The site on this target, a DUF7344 domain-containing protein from Halobacteria, posed a problem of charge placement. Its helices and connecting loops were rich in carboxylates, interspersed with basic side chains and only a little hydrophobic surface. Polar groups give up water when they are buried, so an antibody settling here had to offer them partners at the right distances.

The target sequence: MTTETSNAESRTGTDSLPANTIFELLLDDQRRDALQYLSGKVGAVALEDLVAQVALRDGEASGTRVDAITAGFRHNHLPKLIDAAVVRYDTDAGTVERRPEAAALDPFLQLARRYEP

The starting antibody Fv: VH: EVQLQESGPSLVKPSQTLSLTCSVTGDSVTRGYWSWIRKFPGNKLEYMGYILSSGNTFYHPSLKSRISITRDTSKNQYYLQLNSVTTEDTATYYCASSGGIVWGAGTTVTVSS VL: DIVLTQSPATLSVTPGDSVSLSCRASQSIQEYLHWYQQKSHESPRLLIKYATERVSGIPSRFSGSGSGTDFTLSINSVETEDFGMYFCQQQASTPYTFGGGTKLEIK

In silico complex, binder last:
């Protein structure tokens, strides 16, 4: 009987994120777009660059719409992603970085892409 | 609906500064983000940079020492300034909204003595 | 910088033909590939964003496919209004870059 194996098991990928957390994070199109963008980055990106890409994917030419997307991201989406520990935000640098725990989302993001309009 | 129109000189001498204006109607330059893109002879396109609603800018690294993108909110315009031009800066210059969703008509600038 | 190589440089077709235009990236850009059309004396027009997403108002005969490094713009039953230049662009990594273009011309 050894207790050392229980510590190793807690570090495997089998207990990454709870399913309800995954589905809550992926419910919103803009959160999926942001997580997909970050999945291809090494290191941190400026928040304004991330939001610019989310806005471009939305496809609206209106600056009012772009600013609404930005505000929704700053006040709703970014806090949810931070709270789930899938991104970190550096307030001094103004940058967002994907955390290793977010890798659990990748299979679901790829599957969701097949059902995007 | 958003419309963009470039204006500025069609001829600039080498070593001078190229200054272009983009006039925006149907939206405010204080919102969204606004880009400059150029097309060289031979159909090569280059994304020069952009200005965000915050006033923060991104510039193509090869241009970073010479380029400036600014705006004037009272006139609803944003600007390109490119210092120390050479004949290799001869191109058609476009302004564009939201990274390329709506483009201006373009203005051709020739750099020649 | 990420290089986008478009082929062929020129494609000569008869209206009604179906065609495919290729764009190949020098490294993976995932889905962050956009397609533009530029007709003579006009500004570029965004056709397809994010490799596969047709922009509102673009005819359904235009479609995009691919991910990673190999991308295709397909035009099903070319119409006379489709002739002109087609450019791919990546926004996966700064500096954002364009391909060299494919000229679609009448045979």
């Amino acid at each position: 009987m050894t207790t050392e194996t229980s510590n190793a098991e807690s570090r495997t990928g089998t207990d990454s994120l709870p399913a309800n957390t995954i589905f809550e994070l992926l419910l919103d199109d803009q959160r999926r777009d942001a997580l997909q963008y970050l999945s291809g980055k090494v290191g941190a990106v400026a928040l304004e660059d991330l939001v610019a890409q989310v806005a471009l994917r939305d496809g609206e030419a209106s600056g009012t719409r772009v600013d609404a997307i930005t505000a929704g991201f700053r006040h709703n989406h970014l806090p949810k992603l931070i709270d789930a520990a899938v991104v970190r935000y550096d307030t001094d640098a103004g940058t967002v970085e994907r955390r290793p725990e977010a890798a659990a989302l990748d299979p679901f993001l790829q599957l969701a892409r097949r059902y995007e309009p | 609906e958003v419309q963009l129109q470039e204006s500025g000189p069609s001829l600039v001498k080498p070593s001078q500064t190229l200054s272009l204006t983009c006039s925006v109607t149907g939206d405010s330059v204080t919102r969204g983000y606004w880009s400059w893109i150029r097309k060289f002879p031979g159909n090569k396109l280059e994304y020069m940079g952009y200005i965000l609603s915050s006033g923060n800018t991104f510039y193509h690294p090869s241009l970073k020492s010479r380029i400036s993108i600014t705006r004037d909110t009272s006139k609803n315009q944003y600007y390109l300034q490119l210092n120390s031009v050479t004949t290799e800066d001869t191109a058609t210059y476009y302004c564009a909204s939201s990274g390329g969703i709506v483009w201006g008509a373009g203005t051709t600038v020739t750099v020649s003595s | 910088d990420i290089v986008l190589t478009q082929s062929p440089a020129t494609l000569s077709v008869t209206p009604g033909d179906s065609v495919s235009l290729s764009c190949r990236a020098s490294q993976s850009i995932q889905e962050y590939l956009h397609w533009y059309q530029q007709k003579s004396h006009e500004s570029p027009r965004l056709l397809i964003k994010y490799a596969t997403e047709r922009v509102s108002g673009i005819p359904s005969r235009f479609s995009g496919s691919g991910s990673g490094t190999d991308f295709t713009l397909s035009i099903n039953s070319v119409e006379t209004e489709d002739f002109g230049m087609y450019f791919c662009q990546q926004q996966a990594s700064t500096p954002y870059t364009f391909g060299g273009g494919t000229k679609l011309e009448i045979k």

All structures here were modeled, and every statement about binding is a prediction drawn from those models rather than a measurement. Numbering runs sequentially along each chain, and antibody residues are marked heavy or light.

At the start, the heavy chain faced target Glu48 and Asp49 and the stretch from Ala61 to Asp67. The light chain covered target Gln36 through Lys41, along with Gln53, Leu56, Arg57 and Arg113. Each round was compared with the parent, the best design up to that point.

## Round 1: heavy 58

Heavy Phe58→Lys, in CDR-H2, raised the predicted affinity. The phenylalanine had made no steady contact with the target, whereas the lysine formed a salt bridge with target Asp49. A flexible cation suits this acidic patch, although the gain could also have come from removing an idle aromatic ring. The variant became the parent.

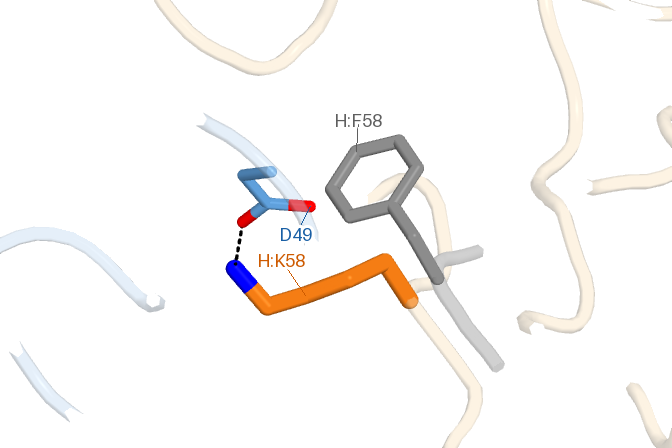
Heavy Phe58→Lys beside target Asp49, with the old side chain gray, the new one orange and target residues blue, as in the other close-ups. Throughout, dashed lines are the polar contacts of just the one model drawn; the text goes by what most predictions agree on, which may be fewer bonds.

## Round 2: heavy 101

With heavy Ile101→Gly, in CDR-H3, predicted affinity was far lower. The isoleucine had rested against target Leu56 and Ala61, some of the little nonpolar surface available, and the glycine variant could not be placed on the target with confidence. Lost packing and a more flexible loop were both plausible causes. The parent kept its isoleucine.

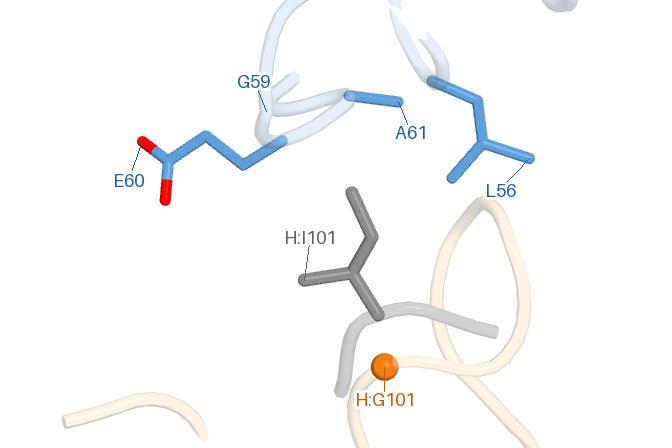
Heavy Ile101→Gly with target Leu56, Gly59, Glu60 and Ala61.

## Round 3: light 30

The calculation disfavored light Gln30→Leu, in CDR-L1. The glutamine had hydrogen-bonded to the backbone of target Gly40, which the leucine only grazed. An exposed stretch of backbone probably offered more to an amide than to a hydrocarbon of similar size, and the glutamine stayed.

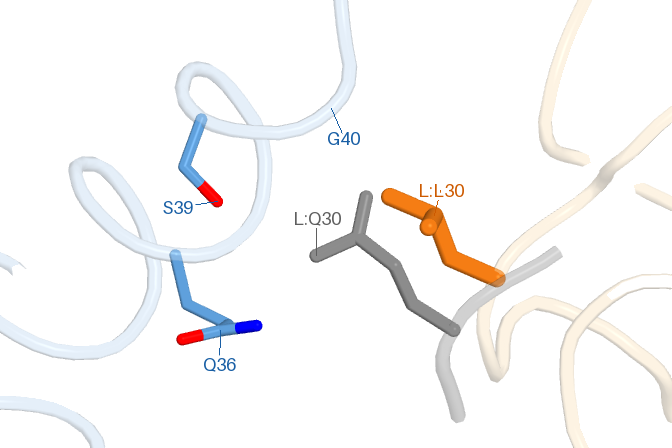
Light Gln30→Leu near target Gln36, Ser39 and Gly40.

## Round 4: light 31

Light Glu31→Asp, also in CDR-L1, was favored by the calculation and carried forward. The glutamate had packed against and hydrogen-bonded to target Gln36 while forming salt bridges with target Arg57 and Arg113. The aspartate kept the hydrogen bond and the Arg57 bridge. Nearby, light Gln30 gained a bond to the target Gln36 backbone, and light Tyr32 settled against target Gln53.

There were further losses, however: light His34 left target Leu56, and light Lys49 and Glu53 lost their links to target Arg57. The shorter carboxylate may have let the loop seat better, but this mixed exchange did not clearly explain the gain.

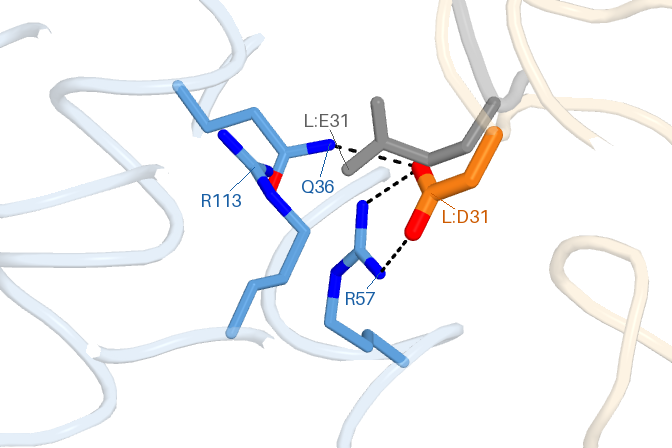
Light Glu31→Asp with target Gln36, Arg57 and Arg113.

## Round 5: light 91 and 92

Predicted affinity was higher with light Gln91→Asn/Ala92→Asp, in CDR-L3. Light Gln91 had hydrogen-bonded to target Gln53, and the asparagine bonded to it through its backbone. Light Asp92 preserved the alanine's backbone bond to target Lys41 and added a salt bridge with the same residue, while light Tyr50 lost a bond to the target Arg57 backbone. Pairing the lysine made chemical sense, but neither replacement was tested alone. Both entered the parent.

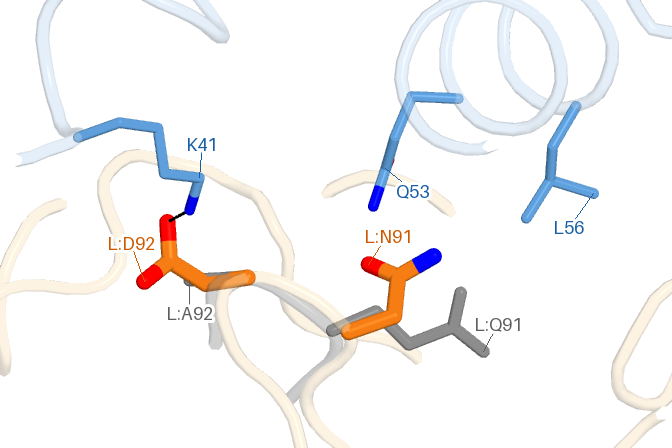
Light Gln91→Asn/Ala92→Asp with target Lys41, Gln53 and Leu56.

## Round 6: heavy 31 and light 91

Combining heavy Arg31→Ser/light Asn91→Gln lowered the predicted affinity. In CDR-H1, the arginine had lain against target Gly63 and Asp67 and formed a salt bridge with the latter. Serine still touched target Gly63 but offered target Asp67 only a hydrogen bond. At light 91, either residue made the backbone bond to target Gln53. The lost charge pair was the more visible change, though the cost could not be assigned to it alone. Neither replacement was kept.

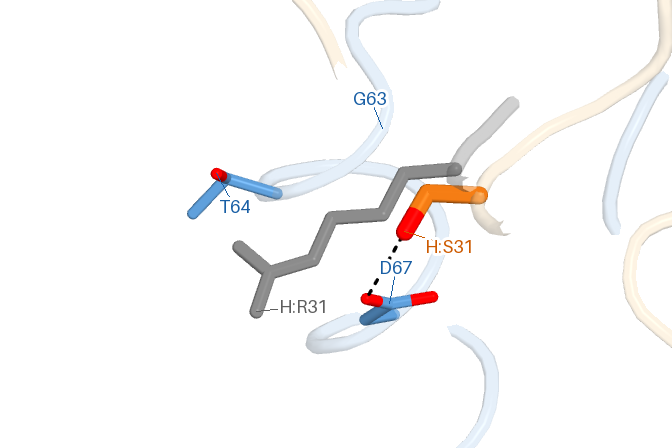
Heavy Arg31→Ser with target Gly63, Thr64 and Asp67.

## Round 7: light 50

Light Tyr50→Trp, in CDR-L2, was strongly disfavored. The tyrosine had hydrogen-bonded to both the side chain and backbone of target Gln53 while lying against target Leu56 and Arg57. With tryptophan, no reliable binding arrangement emerged. The position seemed to need tyrosine's particular pairing of ring and hydroxyl, which a bulkier indole cannot reproduce, and the parent stood.

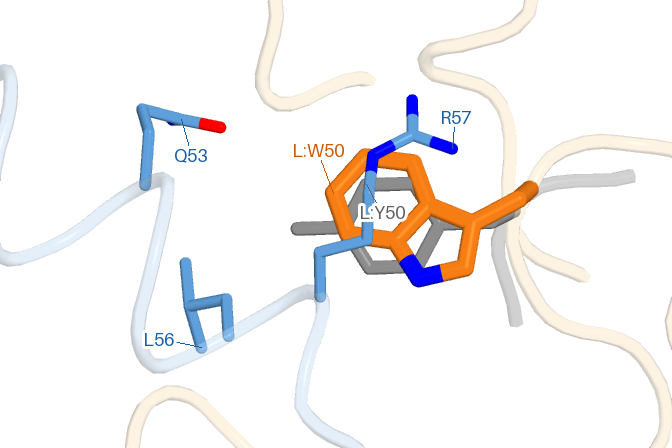
Light Tyr50→Trp with target Gln53, Leu56 and Arg57.

## Round 8: light 31

Predicted affinity fell sharply with light Asp31→Ile. The aspartate had bonded to target Gln36 and paired with target Arg57. An isoleucine side chain can do neither, and the model no longer gave a trustworthy complex. Putting a hydrocarbon in place of the arginine's counter-charge was the likely problem. The aspartate remained.

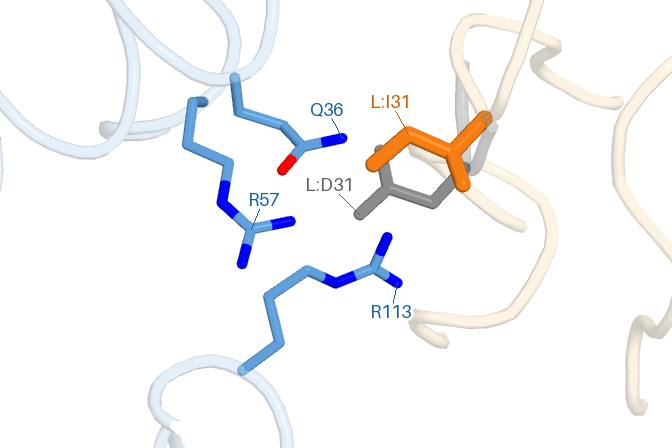
Light Asp31→Ile with target Gln36, Arg57 and Arg113.

## Round 9: heavy 50 and 98, light 31

The triple replacement heavy Tyr50→Phe/heavy Ser98→Gly/light Asp31→Thr gave a much lower predicted affinity. It removed the CDR-H2 hydroxyl that had bonded to target Asp49, the CDR-H3 serine that had bonded to the target Ala61 backbone, and the carboxylate facing target Gln36 and Arg57. The variant's placement was uncertain, and with polar links removed across the site, no single replacement could be blamed. All were discarded.

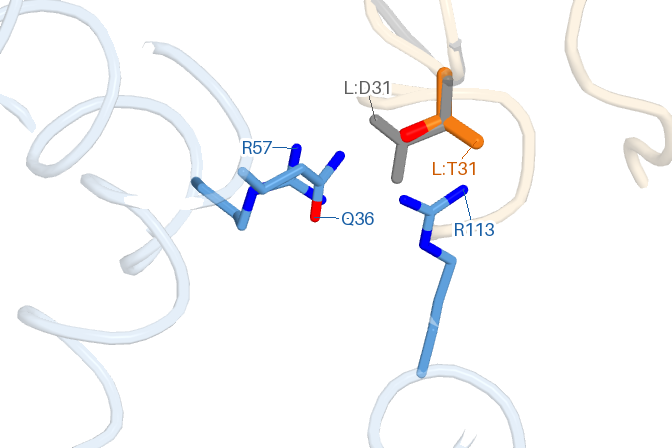
Light Asp31→Thr with target Gln36, Arg57 and Arg113, the variant laid onto the parent's pose.

## Round 10: light 31

The calculation heavily disfavored light Asp31→Pro. Like isoleucine, proline had no side-chain group to offer target Gln36 or Arg57, and again the complex could not be modeled confidently. Its ring may also have strained CDR-L1, but the missing carboxylate was the common feature. The parent was unchanged.

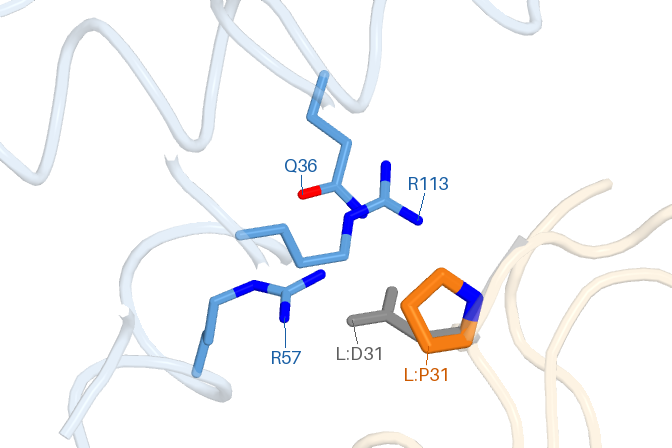
Light Asp31→Pro with target Gln36, Arg57 and Arg113, the variant superposed on the parent's pose.

## Round 11: heavy 58

Heavy Lys58→Asn left predicted affinity about the same. The salt bridge with target Asp49 disappeared, and the asparagine found no lasting contact in its place. That bridge therefore seemed to contribute little, as is common when an ion pair barely repays its desolvation. The gain in round 1 may have owed more to exchanging phenylalanine for something polar. The lysine stayed in the parent.

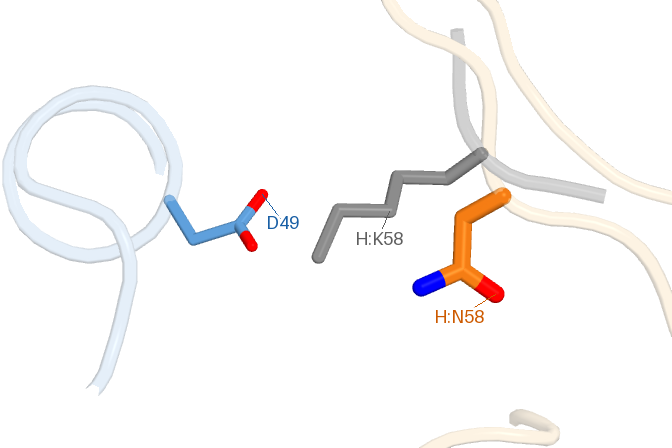
Heavy Lys58→Asn beside target Asp49.

## Round 12: light 32

For light Tyr32→Asn, in CDR-L1, predicted affinity was far below the parent's. The tyrosine had packed between target Tyr37 and Gln53 and hydrogen-bonded to the Tyr37 backbone. The smaller asparagine merely brushed target Gln53 and Arg57. Neighboring light Asp31 also lost its bond to target Gln36, although light Lys49 regained one to the target Arg57 backbone. The ring apparently both filled space and steadied the loop, and it was retained.

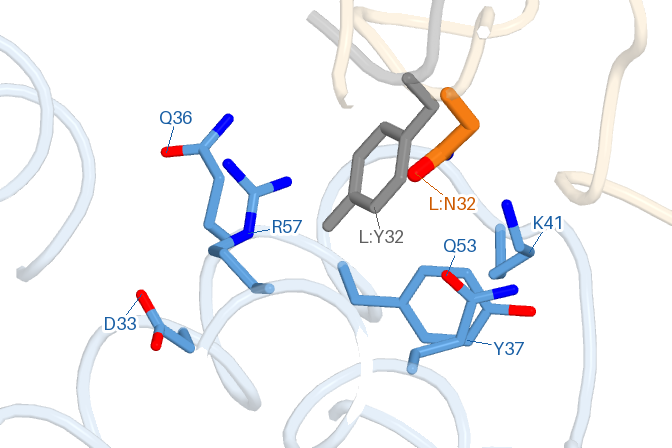
Light Tyr32→Asn among target Asp33, Gln36, Tyr37, Lys41, Gln53 and Arg57.

## Round 13: light 50

Light Tyr50→Lys brought a large drop in predicted affinity. The tyrosine's contacts with target Gln53, Leu56 and Arg57 gave way to packing against target Asp58, and the antibody shifted. Heavy Tyr33, heavy Ile101 and light Gln30 picked up target Leu56, Glu60 and Arg113, respectively. Meanwhile heavy Arg31 lost its packing with target Asp67, heavy Leu52 left target Glu48, and heavy Lys58 lost target Asp49. Together with the tryptophan result, this suggested that the tyrosine helped fix the whole Fv in position. The variant was set aside.

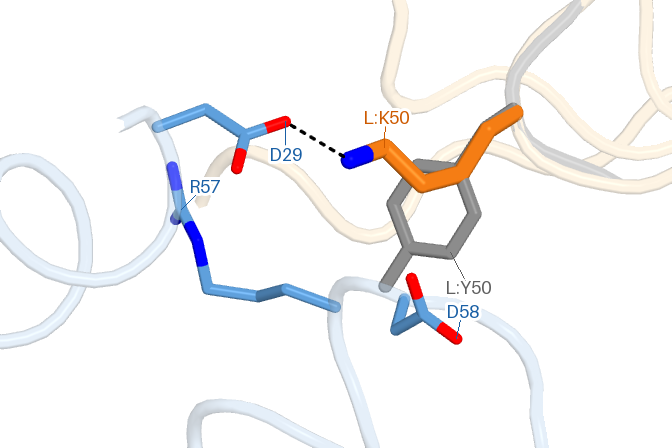
Light Tyr50→Lys with target Asp29, Arg57 and Asp58, the parent laid onto the new pose.

## Round 14: heavy 52, light 53 and 55

The calculation favored heavy Leu52→His/light Glu53→Asp/light Val55→Met, which became the parent. The replaced positions showed little change. In CDR-H2, histidine lay against target Glu48 as leucine had. In CDR-L2, either acid at light 53 only skimmed target Arg57, and light 55 stayed clear of steady contact. Elsewhere, heavy Asn56 gained a hydrogen bond to target Glu48 and light Lys49 one to the target Arg57 backbone. The benefit may have been indirect, and no replacement could be singled out.

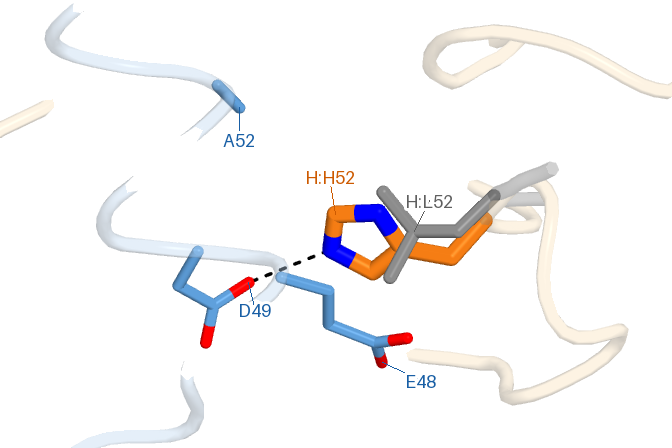
Heavy Leu52→His with target Glu48, Asp49 and Ala52.

## Round 15: light 31

With light Asp31→Asn, predicted affinity was much lower. Asparagine nearly matches aspartate in shape and could in principle still bond to target Gln36, but it cannot form the salt bridge with target Arg57. No dependable model of the complex resulted. This was the clearest indication that the position needed the negative charge itself, and the aspartate was kept.

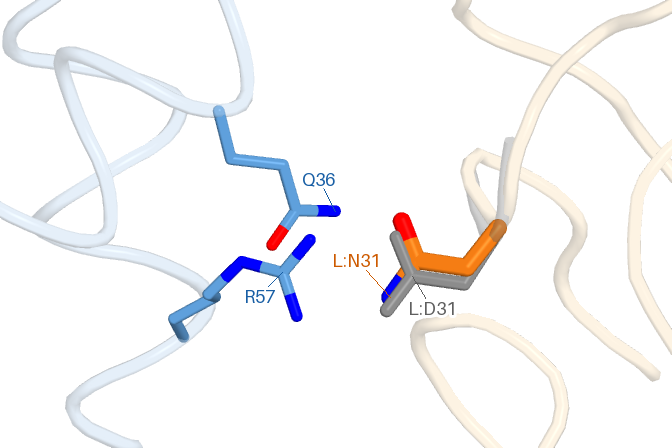
Light Asp31→Asn with target Gln36 and Arg57, the variant placed in the parent's pose.

## Round 16: heavy 56

Heavy Asn56→Tyr, in CDR-H2, gave a higher predicted affinity and was adopted. The asparagine had hydrogen-bonded to target Glu48. The tyrosine spread across target Ala46, Glu48 and Asp49 and bonded to Asp49, probably benefiting from covering surface while still satisfying a carboxylate.

CDR-H1 adjusted as well. Heavy Arg31 gained packing against target Thr64 but lost its salt bridge with target Asp67, which now bonded to the heavy Gly32 backbone. Heavy Tyr33 gained a bond to the target Ala52 backbone, while light Lys49 lost one to that of target Leu56.

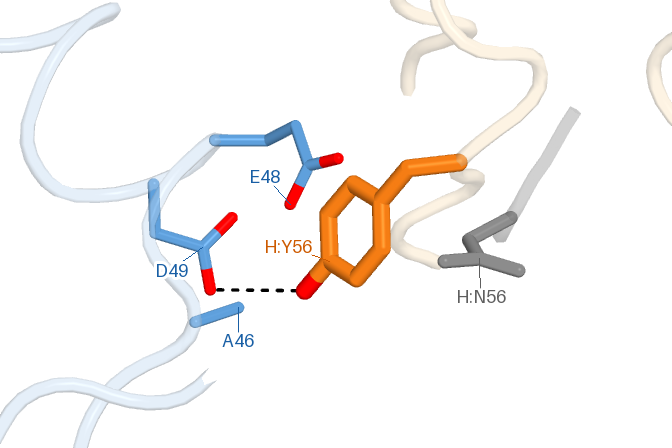
Heavy Asn56→Tyr with target Ala46, Glu48 and Asp49.

## What the predictions favored

The best design overall came from round 16 and carried heavy Leu52→His/Asn56→Tyr/Phe58→Lys and light Glu31→Asp/Glu53→Asp/Val55→Met/Gln91→Asn/Ala92→Asp. Its interface was modeled with confidence, and its predicted affinity was far higher than at the start.

The final sequence: VH: EVQLQESGPSLVKPSQTLSLTCSVTGDSVTRGYWSWIRKFPGNKLEYMGYIHSSGYTKYHPSLKSRISITRDTSKNQYYLQLNSVTTEDTATYYCASSGGIVWGAGTTVTVSS VL: DIVLTQSPATLSVTPGDSVSLSCRASQSIQDYLHWYQQKSHESPRLLIKYATDRMSGIPSRFSGSGSGTDFTLSINSVETEDFGMYFCQQNDSTPYTFGGGTKLEIK

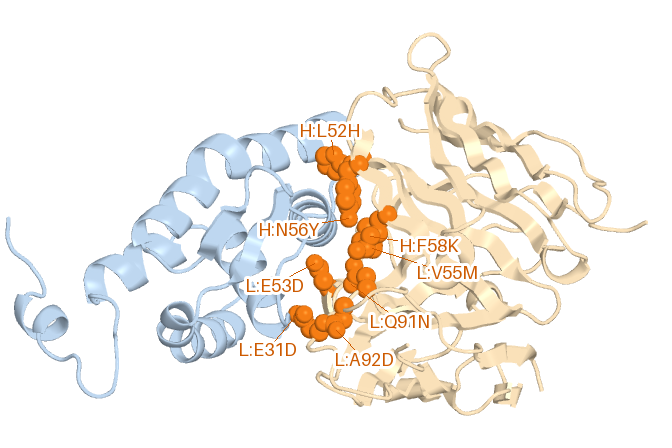
The whole final complex, with the target pale blue, the antibody pale orange and side chains that differ from the start shown as orange spheres.

The predictions favored a carboxylate at light 31, preferably aspartate, facing target Arg57 and Gln36, with target Arg113 also paired in the final model. They favored tyrosines wherever packing and hydrogen bonding could be combined: light 32 against target Tyr37, light 50 against target Gln53, Leu56 and Arg57, and heavy 56 over target Glu48 and Asp49. Heavy 101 did best with its nonpolar side chain against target Leu56 and Ala61, and light 30 with a polar amide.

Light Asp92 opposite target Lys41 and heavy Arg31 near target Asp67 belonged to favored combinations, but their separate worth was not established. Heavy 58 accepted lysine or asparagine about equally. By these calculations, the things to avoid were neutralizing light 31, replacing the tyrosine at light 32 or 50, stripping heavy 101 to glycine, and putting a hydrocarbon at light 30.